A binder for this site on the bacterial type II toxin-antitoxin system HicB family antitoxin has to handle two kinds of surface at once: hydrophobic side chains and exposed backbone along the strands, and an adjoining helix studded with carboxylates. Covering the first without stripping water from unpaired charges on the second is the chemical problem.

All structures and binding effects here are computed, and none has been measured.

The target sequence: MRYPIAIEPGTDGSAYGVIVPDLPGCFSAGNTLDEAVANAEEAILLFLEDAIEEGTMPPAASTLEALRSRADFSGWTWALANVDLAKLSTKAVRVNITVPDRLLTAIDSYAERHGETRSGFLTRAAMEAMRAA

The starting antibody Fv: VH: EVKLVESGPELKKPGETVKISCKASGFISTYDIINWVKQAPGKGLKWMGWIDIEYGEPTYADDFKGRFAFSLETSASTAYLQINNLKNEDTATYFCARHPASGAMQQYWGQGTTLTVSS VL: DIVMTQAPATLSVTPGDRVSLSCRASQSVYSNAYWYQQKSHESPRLLLKYVNIRESGIPSRFSGSGSGSDFTLTINSVEPEDVGMYYCQNIVYPPRTFGGGTKLEIK

Predicted structure:
Amino acid sequence: MRYPIAIEPGTDGSAYGVIVPDLPGCFSAGNTLDEAVANAEEAILLFLEDAIEEGTMPPAASTLEALRSRADFSGWTWALANVDLAKLSTKAVRVNITVPDRLLTAIDSYAERHGETRSGFLTRAAMEAMRAA
Amino acid sequence: EVKLVESGPELKKPGETVKISCKASGFISTYDIINWVKQAPGKGLKWMGWIDIEYGEPTYADDFKGRFAFSLETSASTAYLQINNLKNEDTATYFCARHPASGAMQQYWGQGTTLTVSS
Amino acid sequence: DIVMTQAPATLSVTPGDRVSLSCRASQSVYSNAYWYQQKSHESPRLLLKYVNIRESGIPSRFSGSGSGSDFTLTINSVEPEDVGMYYCQNIVYPPRTFGGGTKLEIK
């Protein structure tokens, strides 16, 4: 799952600040760009973990194009923070489900092409479907 | 330079309502948030929640769901804390604090509003 | 909720001492911890953001270290004006809990 992040233009050796526009109150910073991005990914993961633990669905990620057009971010650097939903600290529970065999094959092929596991795909798809409600 | 000025001290009775204002001077980003923090006499800081500037959506800590309401008047650069049905335990100093979205920008605190609730 | 535990509760020192204040989170907050100073009858003042980034105007004698769940505020050489309360804060998990505080006083 990817969230756009806006990285503040640096001034005179100051730290890099980061905003996650889709997640109000989710900020990070770092002394280098790499640190700022890594810290943003950690902050997003914690934000998502808290939302799921509270039984709420996190906001959908905006497109980078929609966000870059905002005047508030003139001169800011844009990146995509990659958040691995498998790193959520909640305990994984093994479950058995019945899925039509051709659909399961399609799921596995899709997940493989997109760098996901079967479990990762199903988790992401469930979250997306529940948010749309 | 950003500055936060809160409304003056309040003396109230149980059951009444108070509305504390926090007026910002200077620039506020739409991604900034305004925190509210309670400090009872002789006690530490207790986070009450925040309100985001862009959407005006409040988030409350569990202890502050119900009688407490955060709001904004963006045209006046003012945030509000309203406390309904006041109780003696609401006696405290209430701070507003601007948490800037930018890591390079300063955090600013209001001077605090002292509320005394006594029967 | 994340509990932020500060130690010691009170620290009595002599000017010029190097001191360290401890803050422990009940679960990892990574680098998402802030440090505040509050002098008597004043608003809190942010000292350090994201563990070790000094706020503008904060003297270099204040420094921070740690990550995950263990954080330390160090005052390299205490000055008389440093008397007051010091709080850490979790800034990522709602509620954004403060620690209970450490009182710094001069002998």
């Amino acid at each position: 799952m990817r969230y756009p992040i806006a990285i503040e233009p640096g001034t005179d050796g100051s730290a890099y600040g980061v905003i996650v526009p889709d997640l109000p109150g989710c900020f990070s910073a770092g002394n280098t760009l790499d640190e700022a991005v890594a810290n943003a990914e950690e902050a997003i993961l914690l934000f998502l973990e808290d939302a799921i633990e509270e039984g709420t669905m996190p906001p959908a990620a905006s497109t980078l194009e929609a966000l870059r057009s905002r005047a508030d971010f003139s001169g800011w650097t844009w990146a995509l923070a990659n958040v691995d939903l498998a790193k959520l600290s909640t305990k994984a529970v093994r479950v058995n489900i019945t899925v039509p065999d051709r659909l399961l094959t399609a799921i596995d092929s899709y997940a493989e092409r997109h760098g996901e596991t079967r479990s990762g795909f199903l988790t992401r798809a469930a979250m997306e479907a529940m948010r749309a409600a | 330079e950003v500055k936060l000025v809160e409304s003056g001290p309040e003396l109230k009775k149980p059951g009444e309502t108070v509305k504390i204002s926090c007026k910002a001077s200077g620039f506020i980003s739409t991604y900034d948030i305004i925190n509210w923090v309670k400090q009872a006499p002789g006690k530490g800081l207790k986070w009450m929640g925040w309100i985001d500037i862009e959407y005006g959506e409040p988030t409350y800590a569990d202890d502050f769901k119900g009688r407490f309401a955060f709001s904004l008047e963006t045209s006046a650069s003012t945030a509000y804390l309203q406390i309904n049905n006041l109780k003696n335990e609401d006696t405290a100093t209430y701070f507003c604090a601007r948490h800037p979205a930018s890591g390079a920008m300063q955090q600013y605190w209001g001077q605090g509003t002292t509320l005394t609730v006594s029967s | 909720d994340i509990v932020m535990t500060q130690a010691p509760a009170t620290l009595s020192v002599t000017p010029g001492d190097r001191v360290s204040l401890s803050c422990r989170a009940s679960q990892s907050v990574y680098s998402n911890a802030y440090w505040y100073q509050q002098k008597s009858h004043e608003s809190p003042r942010l000292l350090l953001k994201y563990v070790n980034i000094r706020e503008s105007g904060i003297p270099s004698r204040f420094s921070g270290s740690g990550s995950g769940s263990d954080f330390t505020l160090t005052i390299n050489s205490v000055e008389p004006e440093d008397v007051g309360m010091y709080y850490c804060q979790n800034i990522v998990y709602p509620p954004r809990t403060f620690g209970g505080g450490t009182k710094l006083e001069i002998k």

Binder residues are marked HC (heavy chain) or LC (light chain), and numbering is sequential along each chain. Every round builds on the working design, the best one so far.

Round 1 tries LC N32R, where the asparagine only brushes target A43 and L46. The variant comes out at about parity in predicted affinity and is not kept. The arginine forms a salt bridge with target E42, hydrogen-bonds to the N39 backbone and rests against A43. Perhaps the cost of fitting and desolvating a long, charged side chain offsets those contacts.

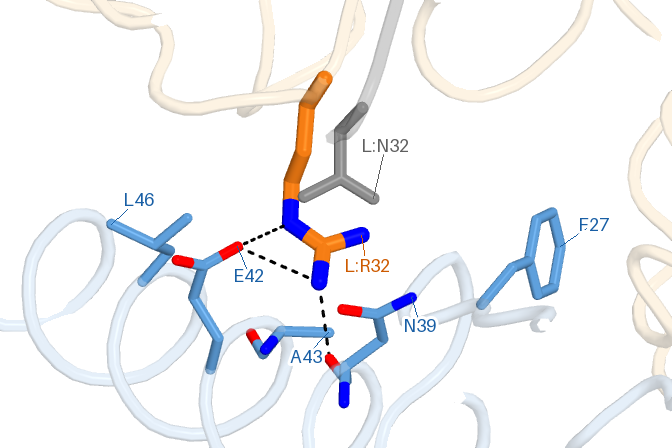
LC N32R beside target N39, E42 and A43, with the old side chain gray, the new one orange and target residues blue. Only one of the repeated predictions is pictured each time, with dashes for its possible hydrogen bonds; the text follows the consensus of the predictions, so the two can differ.

Round 2 is HC Y31M. This CDR-H1 tyrosine lies against target I19, P21, R70 and F73 and hydrogen-bonds to R70. Scoring places its predicted binding about level with the working design, so tyrosine stays. Methionine loses R70 but keeps the rest, suggesting that covering the hydrophobic patch is the main job here.

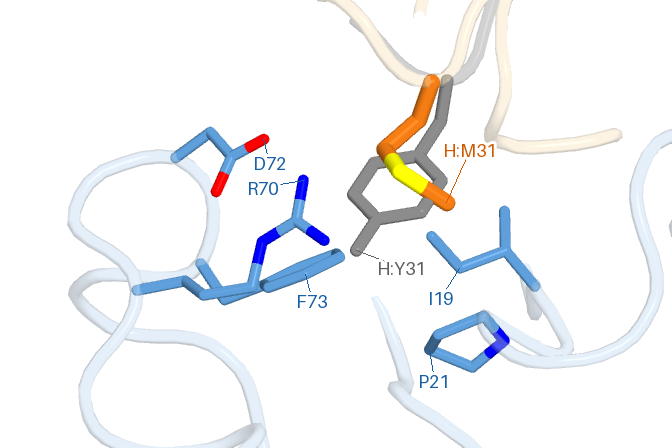
HC Y31M among target I19, P21, R70 and F73.

Round 3 tests LC Y93R in CDR-L3, where tyrosine contacts target L46 and D50 and hydrogen-bonds to E49. The variant gains predicted affinity and becomes the working design. Arginine lies along target E49 and forms salt bridges with E49 and E53. A flexible cation plausibly suits this acidic stretch of helix better than a neutral ring.

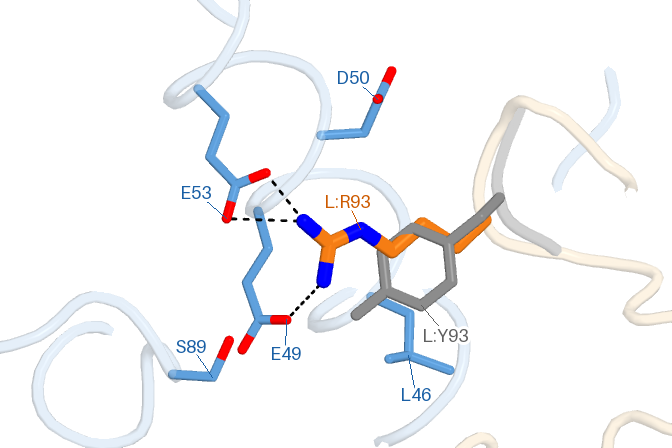
LC Y93R with target L46, E49, D50 and E53.

Round 4 puts LC N32R into this new background, where the asparagine grazes target F27, A43 and L46. Judged against the working design, it confers diminished predicted binding and is dropped. The arginine makes its earlier contacts plus a hydrogen bond to the target F27 backbone. Polar contacts appear elsewhere too, but LC Y30, V92 and P94 lose packing against target E42, A43 and D50, respectively. My reading is that accommodating arginine disturbs its neighbors.

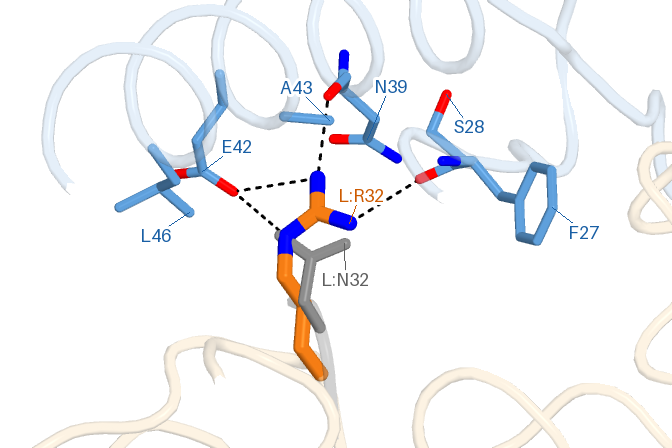
LC N32R near target F27, N39, E42 and A43.

Round 5 combines LC I53M/V92M. The isoleucine sits on target A15, and the valine on A43 and L46. Honestly, the mutant looks like a step backward in the prediction, and it is set aside. LC M53 only skims target A15 and A29, LC M92 retains just L46, and the salt bridge from HC E54 to target R70 disappears. Flexible methionines may fit less snugly than branched residues, though neither can be blamed individually.

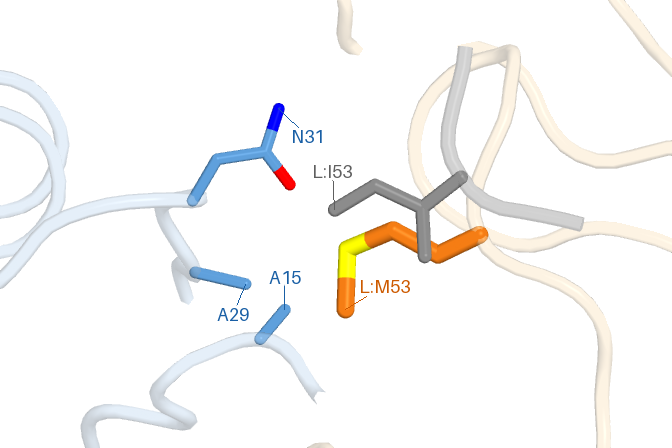
LC I53M next to target A15, A29 and N31.

Round 6 brings LC Y30W/N52I/I53V. The tyrosine covers target E42 and L46, the asparagine lightly touches N31, and the isoleucine meets A15. The result is a loss of predicted affinity, so none is kept. The complex cannot be modelled with confidence, which leaves no contacts to explain why.

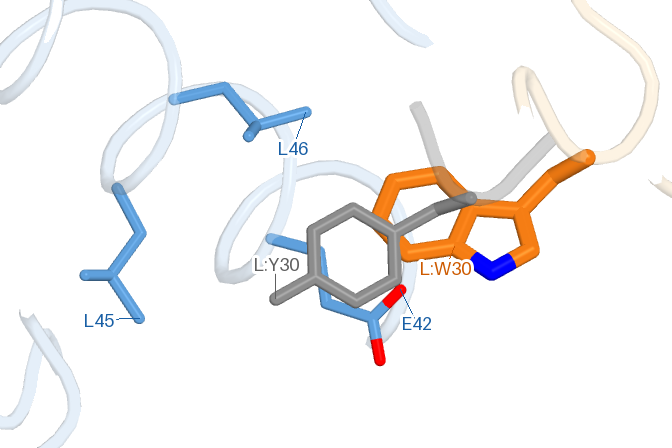
LC Y30W with target E42, L45 and L46.

Round 7 is LC V92A, shortening the side chain that rests on target A43 and L46. It scores roughly level with the working design for predicted binding, and valine remains. Alanine makes only glancing contact with target L46, so the valine's packing probably contributes little.

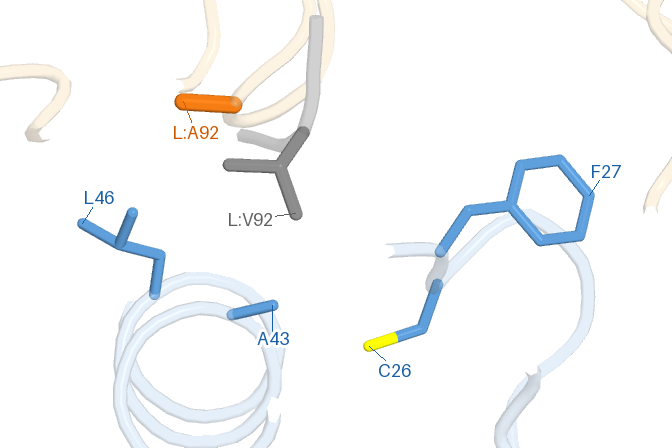
LC V92A near target F27, A43 and L46.

Round 8 tries HC I33P, at a CDR-H1 residue lying over target G25 and F27. This variant loses predicted affinity and is discarded. There is no reliable pose to inspect, but proline removes a backbone NH and restricts the chain, so it may distort the loop as well as give up the isoleucine's packing.

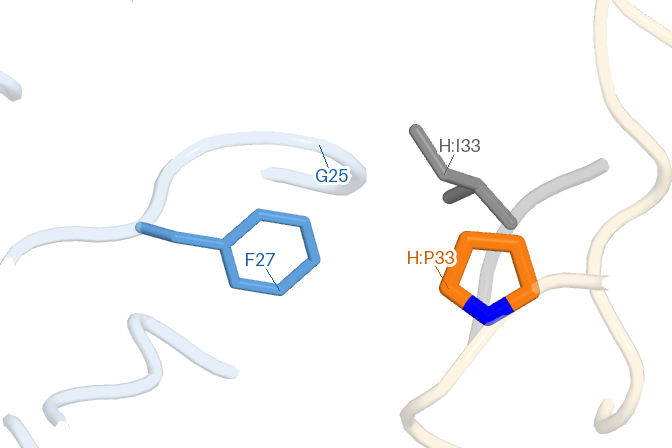
HC I33P beside target G25 and F27.

Round 9 tests HC A101E in CDR-H3, where alanine sits against target F27. Relative to the working design, modelled binding is weaker, and alanine stays. Glutamate scarcely reaches that ring and gains no salt bridge. The likely problem is an unpaired charge in largely nonpolar surroundings.

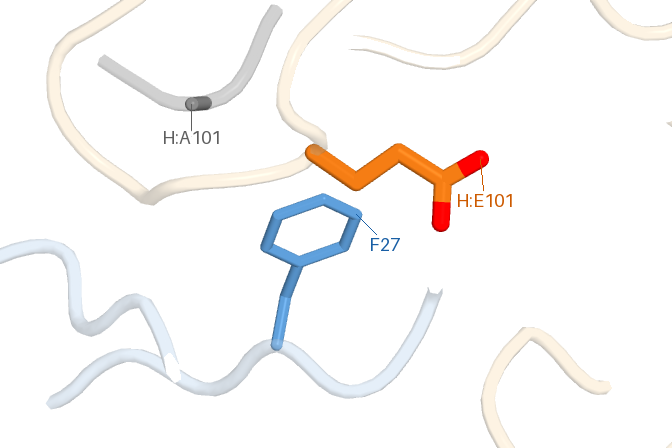
HC A101E and target F27, with the old binder laid onto the new pose.

Round 10 combines HC A104V with LC Y30H/P94R. Beforehand, the alanine grazes target E8, the tyrosine covers E42 and L46, and the proline rests on D50. Frankly, this one looks like a large predicted improvement, and all three mutations enter the working design.

HC V104 packs against target E8 and hydrogen-bonds to it through the backbone, while LC H30 keeps contact with E42. LC R94 stays against target D50, adding a backbone hydrogen bond there and a salt bridge to E54. Meanwhile, LC R93 trades target E53 for D50. Better charge pairing along the helix is an attractive explanation, but the mutations arrived together and the credit cannot be divided.

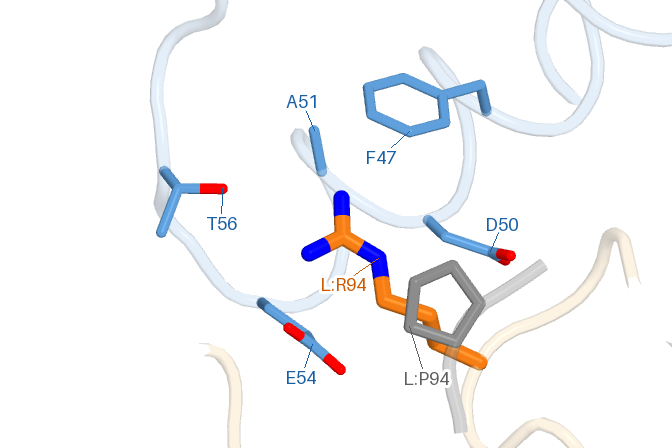
LC P94R with target F47, D50 and E54.

Round 11 makes HC S102N, replacing a serine that hydrogen-bonds to target E8. Predicted affinity lands near parity, so serine is retained. Asparagine preserves that bond and reaches target I19, while HC V104 shifts its packing from target E8 to G17. That seems to be an even exchange.

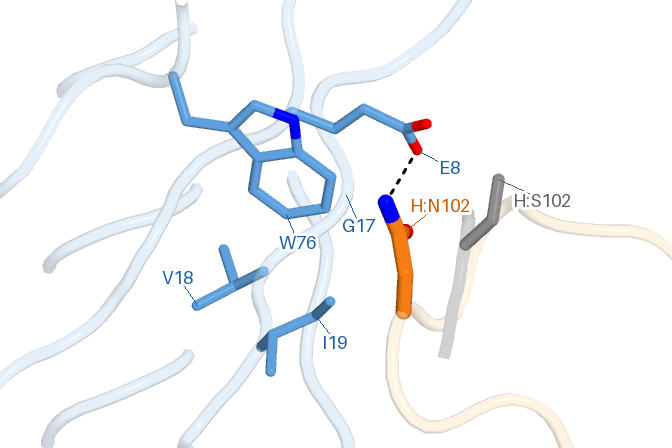
HC S102N near target E8, G17 and I19.

Round 12 pairs HC W50Y/P100G. The tryptophan lies on target G25, and the proline just brushes F27. Scoring puts the pair above the working design in predicted binding, and both are carried forward.

Tyrosine still covers target G25 and adds a hydrogen bond to the P24 backbone. Glycine has no persistent contact, but HC M105 now settles onto target G17 and F27, and LC I53 onto G30. Target E8 loses its hydrogen bond from HC S102 and its packing with HC V104. The new hydroxyl may help, glycine may let CDR-H3 reseat itself, or both.

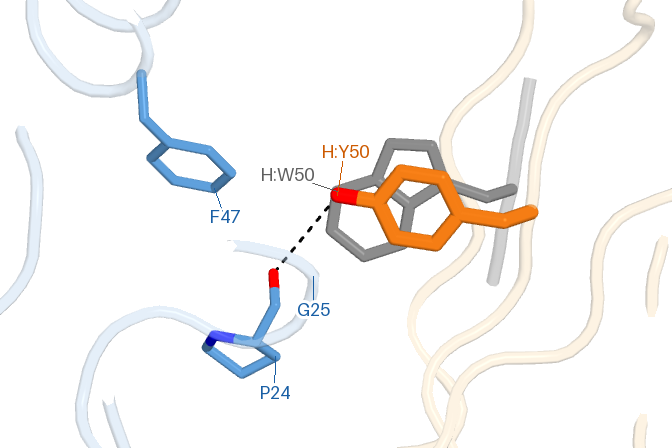
HC W50Y beside target P24, G25 and F47.

Round 13 joins HC E57Q/A101E with LC N32R. HC E57 has no lasting target contact, the alanine skims target E8, I19 and W76, and the asparagine skims F27, A43 and L46. The variant loses a great deal of predicted affinity and is not adopted.

The pose shifts. HC Q57 remains out of contact, HC E101 lies against target F27, and LC R32 again engages N39, E42 and A43. HC Y50 loses its bond to target P24, and HC M105 comes off G17 and F27. Accommodating the new charges may displace these contacts, although no single cause is isolated.

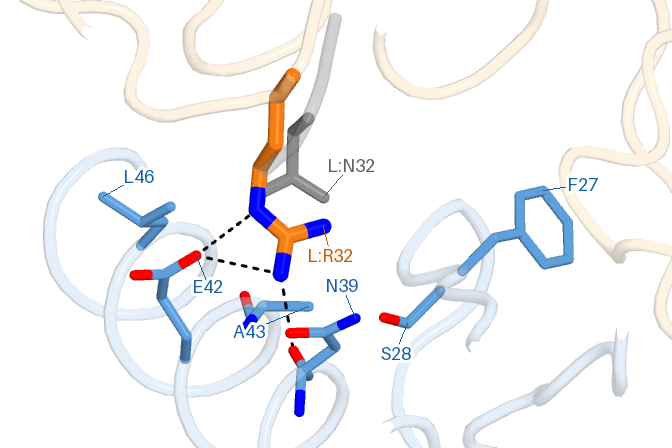
LC N32R among target F27, N39, E42 and A43.

Round 14 tries HC A101E/M105N with LC N32R. The methionine covers target G17, V18 and F27, while the alanine and asparagine start with the same light contacts as before. Against the working design, predicted binding is greatly diminished, and the set is dropped.

HC N105 keeps target F27 and hydrogen-bonds to the S28 backbone, but gives up G17 and V18. HC E101 grazes target E8, a like charge, LC R32 repeats its contacts, and HC Y50 lets go of target P24 and G25. Lost packing and poorly placed charge probably outweigh the added hydrogen bonds.

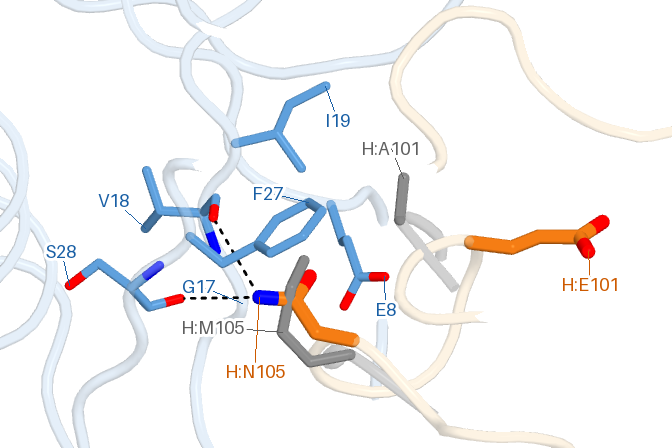
HC A101E/M105N with target E8, G17, V18, F27 and S28.

Round 15 is HC H99E/A101E. The histidine lightly touches target F27, and the alanine E8, I19 and W76. Honestly, the prediction makes this a step backward, so the working design stands. HC E99 lies against target F27 and HC E101 against W76, neither with a salt bridge. HC E54 also loses target R70, and HC M105 loses G17. Aromatic neighbors presumably offer carboxylates little in return for lost water.

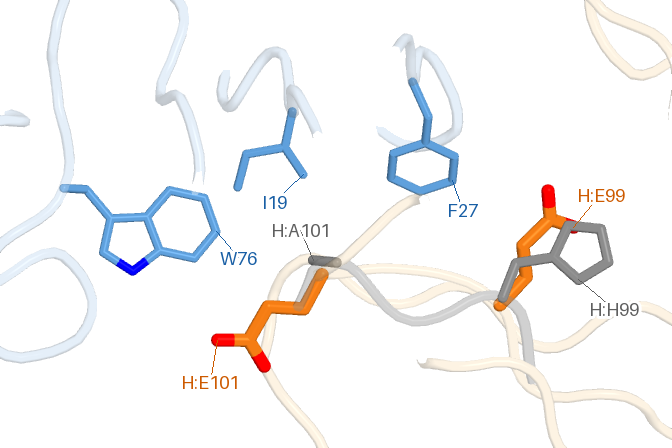
HC H99E/A101E near target I19, F27 and W76.

The best design overall is the one from round 12, carrying HC W50Y/P100G/A104V and LC Y30H/Y93R/P94R. It is predicted to bind far better than the start, with a confidently modelled interface.

Its sequence: VH: EVKLVESGPELKKPGETVKISCKASGFISTYDIINWVKQAPGKGLKWMGYIDIEYGEPTYADDFKGRFAFSLETSASTAYLQINNLKNEDTATYFCARHGASGVMQQYWGQGTTLTVSS VL: DIVMTQAPATLSVTPGDRVSLSCRASQSVHSNAYWYQQKSHESPRLLLKYVNIRESGIPSRFSGSGSGSDFTLTINSVEPEDVGMYYCQNIVRRPRTFGGGTKLEIK

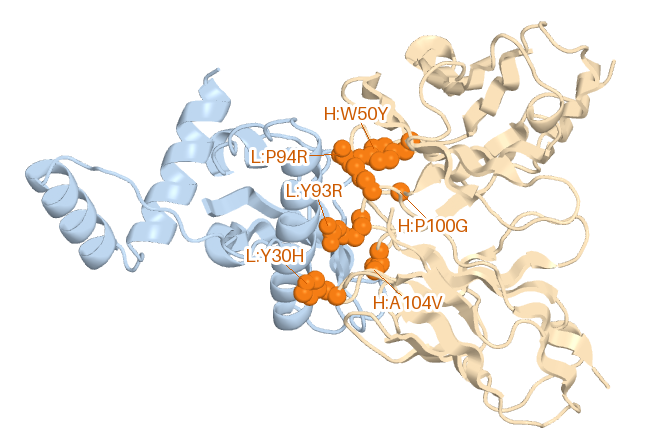
The whole final complex, with the target pale blue, the binder pale orange and side chains that differ from the start as orange spheres.

So what do the predictions favor? At the acidic helix they favor long cations: LC R93 pairs with target E49 and D50, and LC R94 with E54, though only LC Y93R was shown to help alone. Over the strands and adjoining loops they favor hydrophobic cover, with HC Y31 on target I19, P21 and F73, HC I33 on G25 and F27, HC M105 on G17, V18 and F27, and LC I53 on A15, A29 and G30. Polar contacts frame that cover: HC Y50 and LC Y50 bond to the target backbone at P24 and S28, the backbone of HC G103 and V104 meets target E8, and HC E54 pairs with target R70.

The predictions tolerate methionine at HC 31, asparagine at HC 102 and alanine at LC 92. They favor keeping HC 101 small and neutral, and avoiding glutamate there and proline at HC 33. They also argue against arginine at LC 32, which finds a salt bridge every time yet never appears in a design with better predicted binding.